# A nanobody interface on the phage XkdN-like protein

A lysine projects from a helix of the phage XkdN-like protein into the site where this nanobody is modelled, with glutamates and nonpolar side chains around it. All structures and outcomes described here come from computational prediction and assessment of the interface, not from measurement.

Target sequence: MQEAFYKENAKAFRERECSIAPRFQRDGKEMLWKIRAISQAENAEIWKKSGEDPKRYESMVLAASVVFPDLKGADLQDSYGVMGAENLLEKMLTAGEFASLQEAVEAVNQ

Starting nanobody: QVQLVESGGGLVQAGGSLRLSCAASGFTVSKNSMYWYRQAPGKEREWVAAIIIPVNLTRYADSVKGRFTISRDNAKNTVYLQMNSLKPEDTAVYYCNVLLYSDEHGRHDYWGQGTQVTVSA

Here is the predicted structure of the unmutated complex.
Amino acid sequence: MQEAFYKENAKAFRERECSIAPRFQRDGKEMLWKIRAISQAENAEIWKKSGEDPKRYESMVLAASVVFPDLKGADLQDSYGVMGAENLLEKMLTAGEFASLQEAVEAVNQ
Amino acid sequence: QVQLVESGGGLVQAGGSLRLSCAASGFTVSKNSMYWYRQAPGKEREWVAAIIIPVNLTRYADSVKGRFTISRDNAKNTVYLQMNSLKPEDTAVYYCNVLLYSDEHGRHDYWGQGTQVTVSA
Repeated sequence: MQEAFYKENAKAFRERECSIAPRFQRDGKEMLWKIRAISQAENAEIWKKSGEDPKRYESMVLAASVVFPDLKGADLQDSYGVMGAENLLEKMLTAGEFASLQEAVEAVNQ
Repeated sequence: QVQLVESGGGLVQAGGSLRLSCAASGFTVSKNSMYWYRQAPGKEREWVAAIIIPVNLTRYADSVKGRFTISRDNAKNTVYLQMNSLKPEDTAVYYCNVLLYSDEHGRHDYWGQGTQVTVSA
């Protein structure tokens, strides 16, 4: 039925909580990350903002996919001495944690 | 241990086709974004094509869009660049590239040795 394609009858974009970096904890419990899928409109906008540089584009997509923690938070960025959500991820995460984030983002966009 | 080995370059007449291969070792092609670049004599290296994994999309430079296709064979851990409708302006050394993160080196680009493509008029 055509109505199955109406916005109100479709499921929302995929979002999931996942373990990215267990060393970030509160009260001895790991803080899970919240990762979301991006829309085609967001994807196209990010490509343009990247200056059509594929490596910058990939970093921007990763940063845009993170709902929590808030990578745009000024206090969080200041604590690592960086400006920008993309730069924050590179300073904040180990290589293994960064790879875990990449896998999580790929999974939600499938 | 990361290695990228390009092959398939050669001399071809304008309008012809070539398929480049990039055999990868030391990392998994299916889990990493992969890139092709090229460098013509006297010019800076320029990006040509990419497979971008977090969104599973391919992207191309405007100069090759519609003529070149990037693909991969995950079982062979290999990336390809199919080049059709070749022009003399496509003459360059073509490089396969991956950007990996490691605790030892941080964010680091790895490059193959390159393969020469020459397109005669």

Numbering is sequential along each chain, not by an antibody scheme. Mutations are always in the nanobody, and each candidate is built on and compared with the baseline, the best design so far.

## The CDR loops and the target helices

The first candidate is Tyr101Met/Asp109Arg. In CDR3, Tyr101 rests against target Glu90, Ala95 and Phe98, while Asp109 forms a salt bridge with target Lys55. The calculation strongly disfavors the pair, and no reliable binding mode emerges. Arginine would replace attraction to Lys55 with repulsion, a plausible cause, although the methionine may contribute.

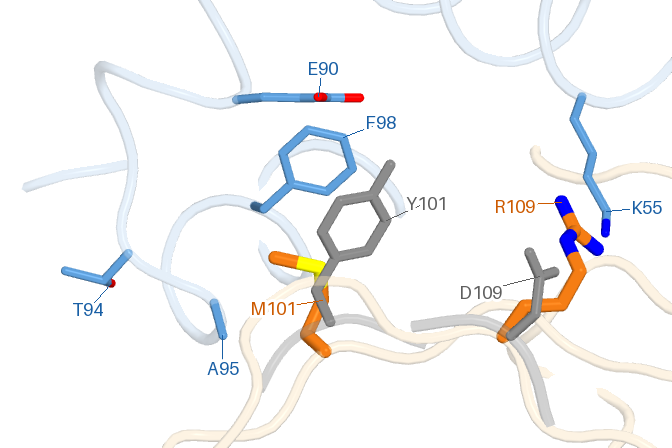
Tyr101Met/Asp109Arg laid onto the baseline pose near target Lys55, Glu90 and Phe98, with old side chains gray, new ones orange and target residues blue. Only one of the repeated predictions is pictured each time, with dashes for its possible hydrogen bonds; a bond that most other predictions lack is treated as absent in the text.

Ile53Tyr/Val55Ala/Asp103Phe alters CDR2, where Ile53 meets target Glu106 and Val55 meets target Tyr57 and Val61, and CDR3, where Asp103 hydrogen-bonds to the backbone of target Ala95. The modelled interface deteriorates. Tyr53 reaches target Gln102 and hydrogen-bonds to Glu106, but Ala55 only grazes Val61 and Phe103 finds no stable partner. Binder Pro54 also loses its backbone bond to target Asn109. These losses apparently outweigh the gains, which include a salt bridge from binder Lys31 to Glu106.

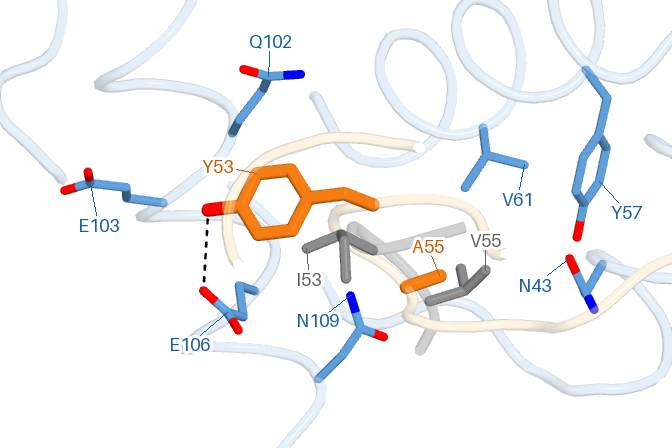
Ile53Tyr and Val55Ala with target Tyr57, Val61, Gln102 and Glu106.

Tyr35Glu/Tyr101Asp/Ser102Lys replaces Tyr101, its neighbor Ser102, which brushes target Ala95, and CDR1's Tyr35, which lies against target Pro54 and Lys55 and hydrogen-bonds to Glu58. The combination is predicted to be very harmful, and the complex cannot be placed with confidence. Exchanging aromatic rings for carboxylates near target Glu58 and Glu90 probably costs packing and adds repulsion.

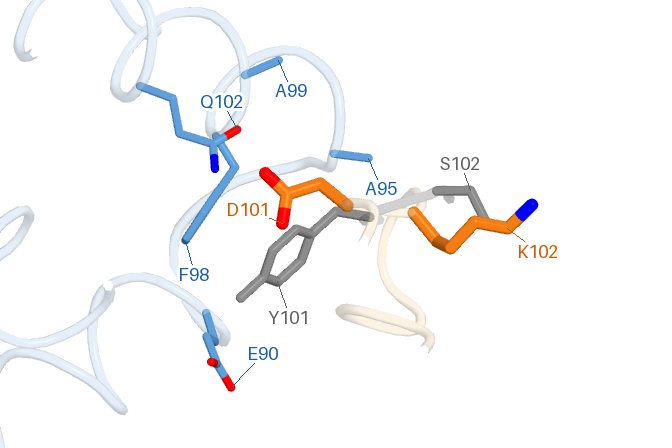
Tyr101Asp and Ser102Lys laid onto the baseline pose near target Glu90, Ala95 and Phe98.

In Ile53Met/Leu57Phe/Asp109Asn, the outgoing residues are Ile53 beside target Glu106, Leu57 in faint contact with target Asn43 and Tyr57, and Asp109, the partner of Lys55. The modelled interface deteriorates sharply, leaving no dependable pose. Asparagine resembles aspartate but lacks its charge, so the salt bridge is again a suspect, though the CDR2 mutations cannot be excluded.

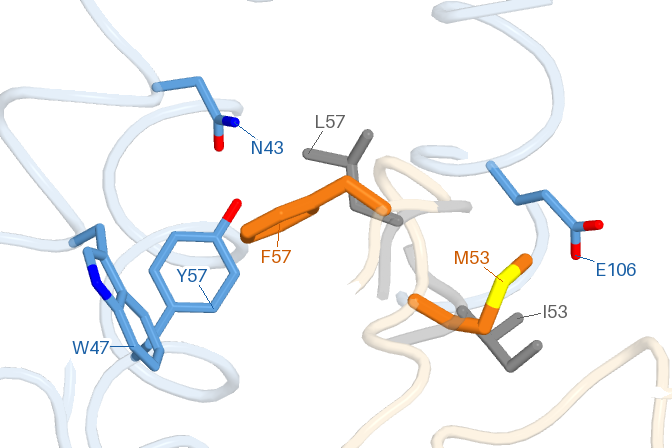
Leu57Phe and Ile53Met with target Asn43, Trp47, Tyr57 and Glu106.

Ser33Asp/Ser102Val removes the hydrogen bond from CDR1's Ser33 to target Glu58 and replaces the lightly engaged Ser102. This candidate is heavily disfavored and yields no convincing complex. An aspartate at 33 would confront the Glu58 carboxylate, which seems the likelier problem.

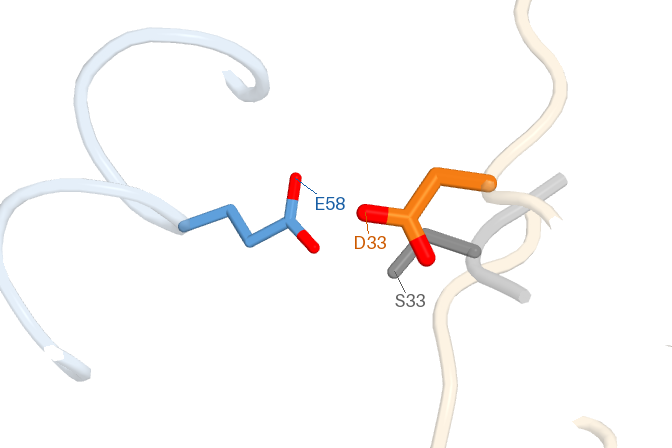
Ser33Asp with target Glu58.

Leu57Ile is a single CDR2 mutation at a residue that only skims target Asn43 and Tyr57. The modelled interface improves. Ile57 settles against Tyr57, although binder Val55 loses contact with target Val61. Branching closer to the backbone may present a better surface to the aromatic ring. This candidate becomes the baseline.

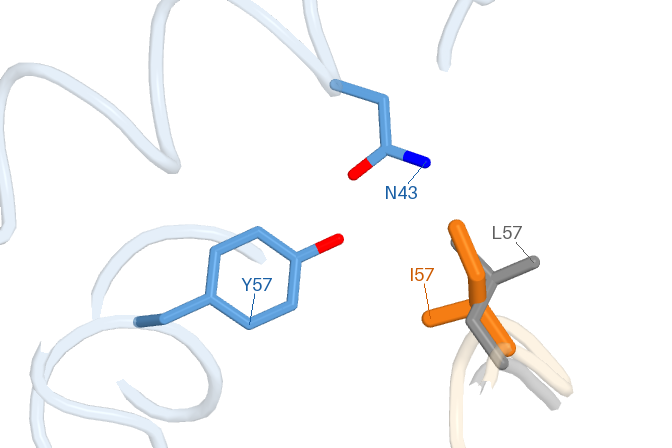
Leu57Ile with target Asn43 and Tyr57.

## The surface around target Lys55 and Glu58

Ser33Gly/Tyr35Trp/Pro54Leu replaces both hydrogen-bond donors to target Glu58, together with CDR2's Pro54, which now contacts target Glu58, Leu62 and Val105. The set is predicted to be harmful. Leu54 extends to target Val61 and Gln102, and Trp35 covers target Pro54, Lys55 and Glu58, but neither Trp35 nor Gly33 hydrogen-bonds to Glu58. Leaving a covered carboxylate without these donors may cost more than the added packing returns.

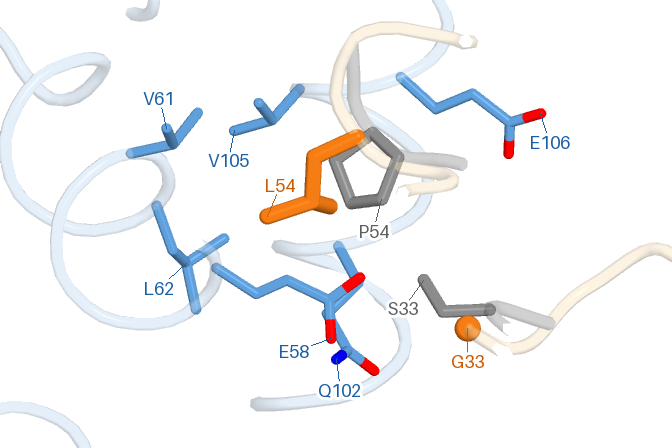
Pro54Leu and Ser33Gly with target Glu58, Val61, Leu62 and Val105.

Asn97Ser shortens a CDR3 side chain that hydrogen-bonds to target Lys55. The calculation disfavors it. Ser97 still makes that bond, so the contacts do not explain the result.

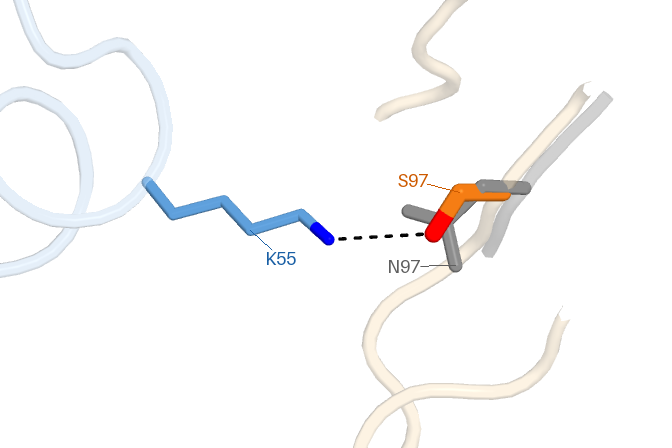
Asn97Ser with target Lys55.

Arg59Trp/Tyr101Leu/Asp103Val changes Arg59, which leans on target Trp47; Tyr101, here against target Ala95, Phe98 and Gln102; and Asp103, here bonded to the backbone of target Gly96. Together they are predicted to be harmless but bring no gain, and the baseline stays. Trp59 adds contact with target Tyr57, Leu101 keeps Ala95 and Phe98, and Val103 gives up the hydrogen bond. Gains and losses may cancel.

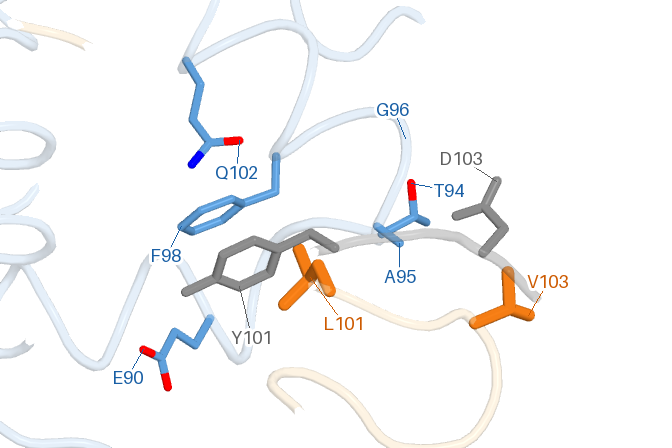
Tyr101Leu and Asp103Val with target Ala95, Gly96, Phe98 and Gln102.

Tyr35His/Tyr101Asp exchanges the tyrosine bonded to target Glu58 and the tyrosine lying on target Ala95, Phe98 and Gln102. The modelled interface deteriorates. His35 retains target Pro54 and Lys55 but misses Glu58, perhaps because it is shorter. Asp101 still touches Ala95 and Phe98, although a carboxylate is probably a poor match for them.

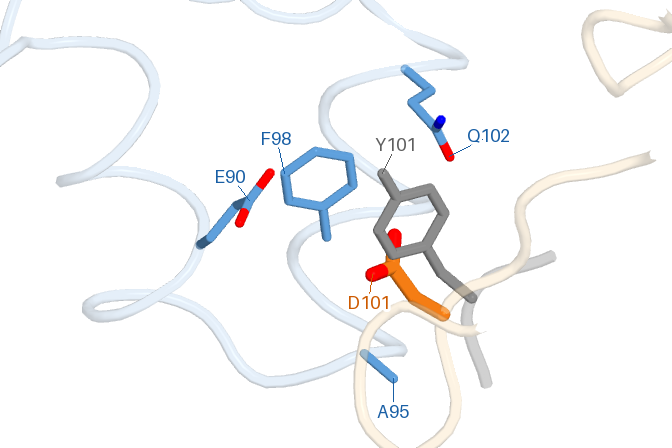
Tyr101Asp with target Glu90, Ala95, Phe98 and Gln102.

Tyr35Phe/Ile52Lys/Ser102Ala strips the hydroxyls from Tyr35, a partner of target Glu58, and Ser102, marginally in contact with target Ala95 and Gly96. It also replaces Ile52, which nestles against target Pro54, Tyr57 and Glu58. The candidate is strongly disfavored, with no trustworthy pose. Phenylalanine cannot donate the bond to Glu58, and lysine may be costly to bury where isoleucine sat.

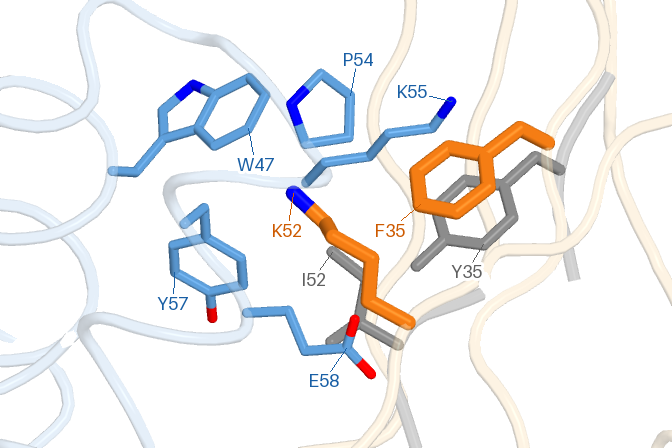
Ile52Lys and Tyr35Phe with target Pro54, Lys55, Tyr57 and Glu58.

## The Leu62–Val105 patch and its surroundings

Pro54Leu/Arg107Lys changes the binder proline that meets target Glu58, Leu62 and Val105, and the CDR3 arginine salt-bridged to target Glu90. The pair is predicted to be helpful and is carried forward. Leu54 adds target Val61 and Gln102 while preserving the backbone bond to Asn109, and Lys107 keeps the salt bridge while lying against Glu90. Fuller coverage of the hydrophobic patch is a likely reason, though neither mutation is tested alone. The gain also suggests that leucine was not the liability in Ser33Gly/Tyr35Trp/Pro54Leu.

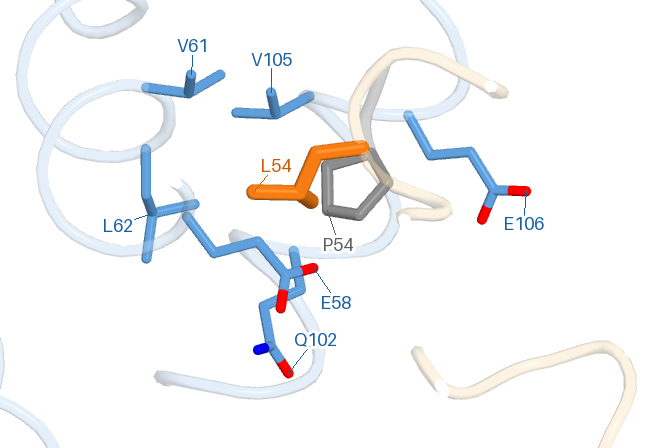
Pro54Leu with target Val61, Leu62, Gln102 and Val105.

Tyr35Arg/Leu54Asp/Tyr101Phe replaces Tyr35 at target Glu58, Leu54 on the hydrophobic patch, and Tyr101 on target Ala95 and Phe98. The modelled interface deteriorates severely, and its geometry becomes uncertain. Aspartate would put a charge among nonpolar side chains near Glu58, while arginine would approach the like-charged target Lys55. Either could be responsible.

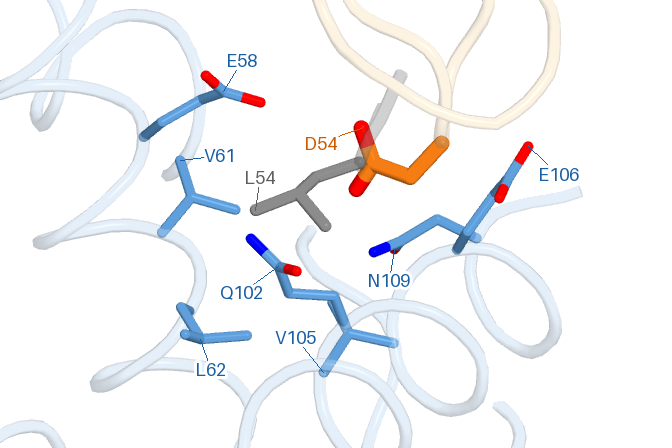
Leu54Asp laid onto the baseline pose near target Glu58, Val61, Leu62 and Val105.

Tyr35Trp/Arg59Ser/Asp103Asn involves Tyr35's bond to target Glu58, Arg59's contact with target Trp47, and Asp103's backbone bond, now to target Ala95. It is predicted to be very harmful. Trp35 again touches Glu58 without hydrogen-bonding, Ser59 scarcely reaches Trp47, and Asn103 bonds to the backbone of target Gly96 instead. The losses at Glu58 and Trp47 probably add together.

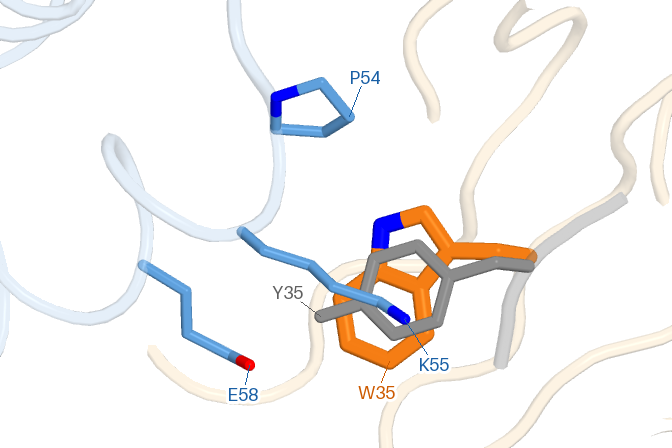
Tyr35Trp with target Pro54, Lys55 and Glu58.

Arg59Trp/Lys107Arg replaces the arginine against target Trp47 and the lysine paired with target Glu90. The calculation is essentially indifferent, and the baseline is retained. Trp59 contacts target Trp47 and Tyr57, but binder Val55 loses Tyr57, so packing may simply be redistributed. Arg107 keeps the salt bridge, suggesting that either positive side chain serves.

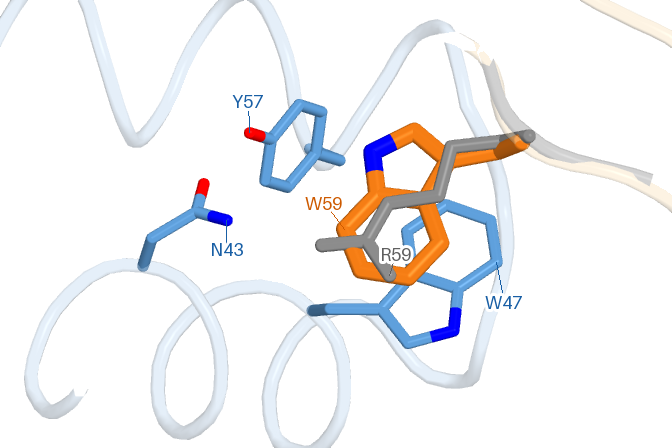
Arg59Trp with target Asn43, Trp47 and Tyr57.

Ile53Arg/Asn56His/Leu100Ile changes Ile53, which rests on target Glu106, and two residues without lasting target contacts, Asn56 in CDR2 and Leu100 in CDR3. The calculation favors this candidate, which becomes the baseline. Arg53 forms a salt bridge with Glu106. His56 hydrogen-bonds to that residue's backbone and lies along target Asn109 and Gln110. Ile100 stays off the target, while binder Tyr101 gains a hydrogen bond to target Glu90. The new CDR2 contacts are the most plausible source of improvement, but individual contributions are unresolved.

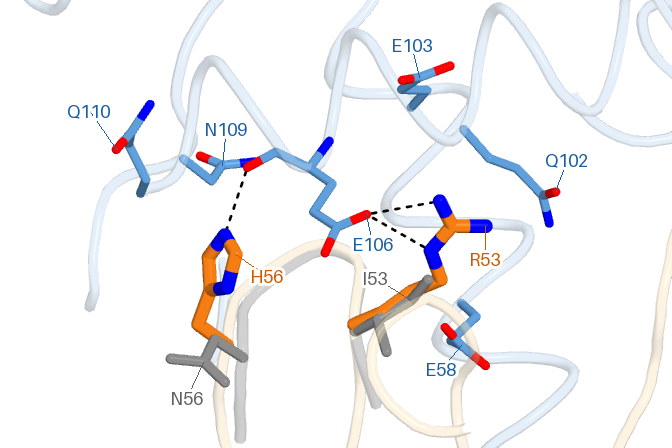
Ile53Arg and Asn56His with target Glu106, Asn109 and Gln110.

## The complete interface

The best design carries Ile53Arg/Pro54Leu/Asn56His/Leu57Ile/Leu100Ile/Arg107Lys. The calculation favors it by a wide margin over the starting nanobody and predicts its interface with confidence.

Final nanobody: QVQLVESGGGLVQAGGSLRLSCAASGFTVSKNSMYWYRQAPGKEREWVAAIIRLVHITRYADSVKGRFTISRDNAKNTVYLQMNSLKPEDTAVYYCNVLIYSDEHGKHDYWGQGTQVTVSA

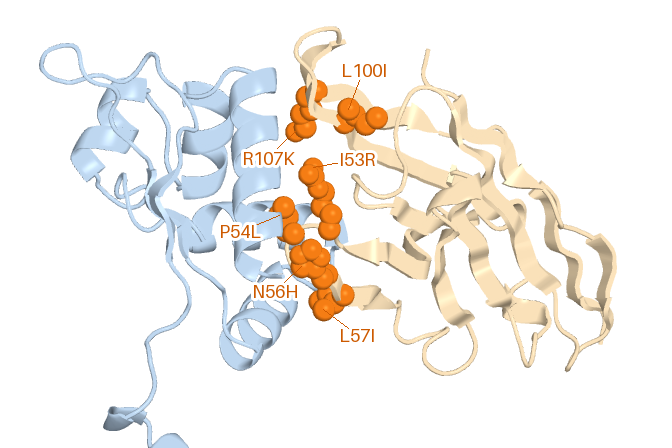
The final complex, with the target pale blue, the nanobody pale orange and side chains that differ from the start as orange spheres.

The predictions favor a binder that satisfies the target's central charges. Binder Ser33 and Tyr35 donate hydrogen bonds to target Glu58, while Asn97 and an acidic Asp109 engage target Lys55. Every candidate altering one of these binder residues is disfavored, although only Asn97 is changed alone.

Around this core, the favored design places leucine at 54 against target Val61, Leu62 and Val105, and isoleucines at 52 and 57 against target Tyr57. A long or aromatic side chain at 59 covers target Trp47, and tyrosine at 101 meets target Phe98, with leucine tolerated in one combination. At the acidic edges, Arg53 and His56 engage target Glu106, and lysine or arginine at 107 pairs with target Glu90.

The calculations argue against acidic residues near Glu58, positive charge facing Lys55, charges in the nonpolar contacts, and trading the hydrogen bonds to Glu58 for extra bulk.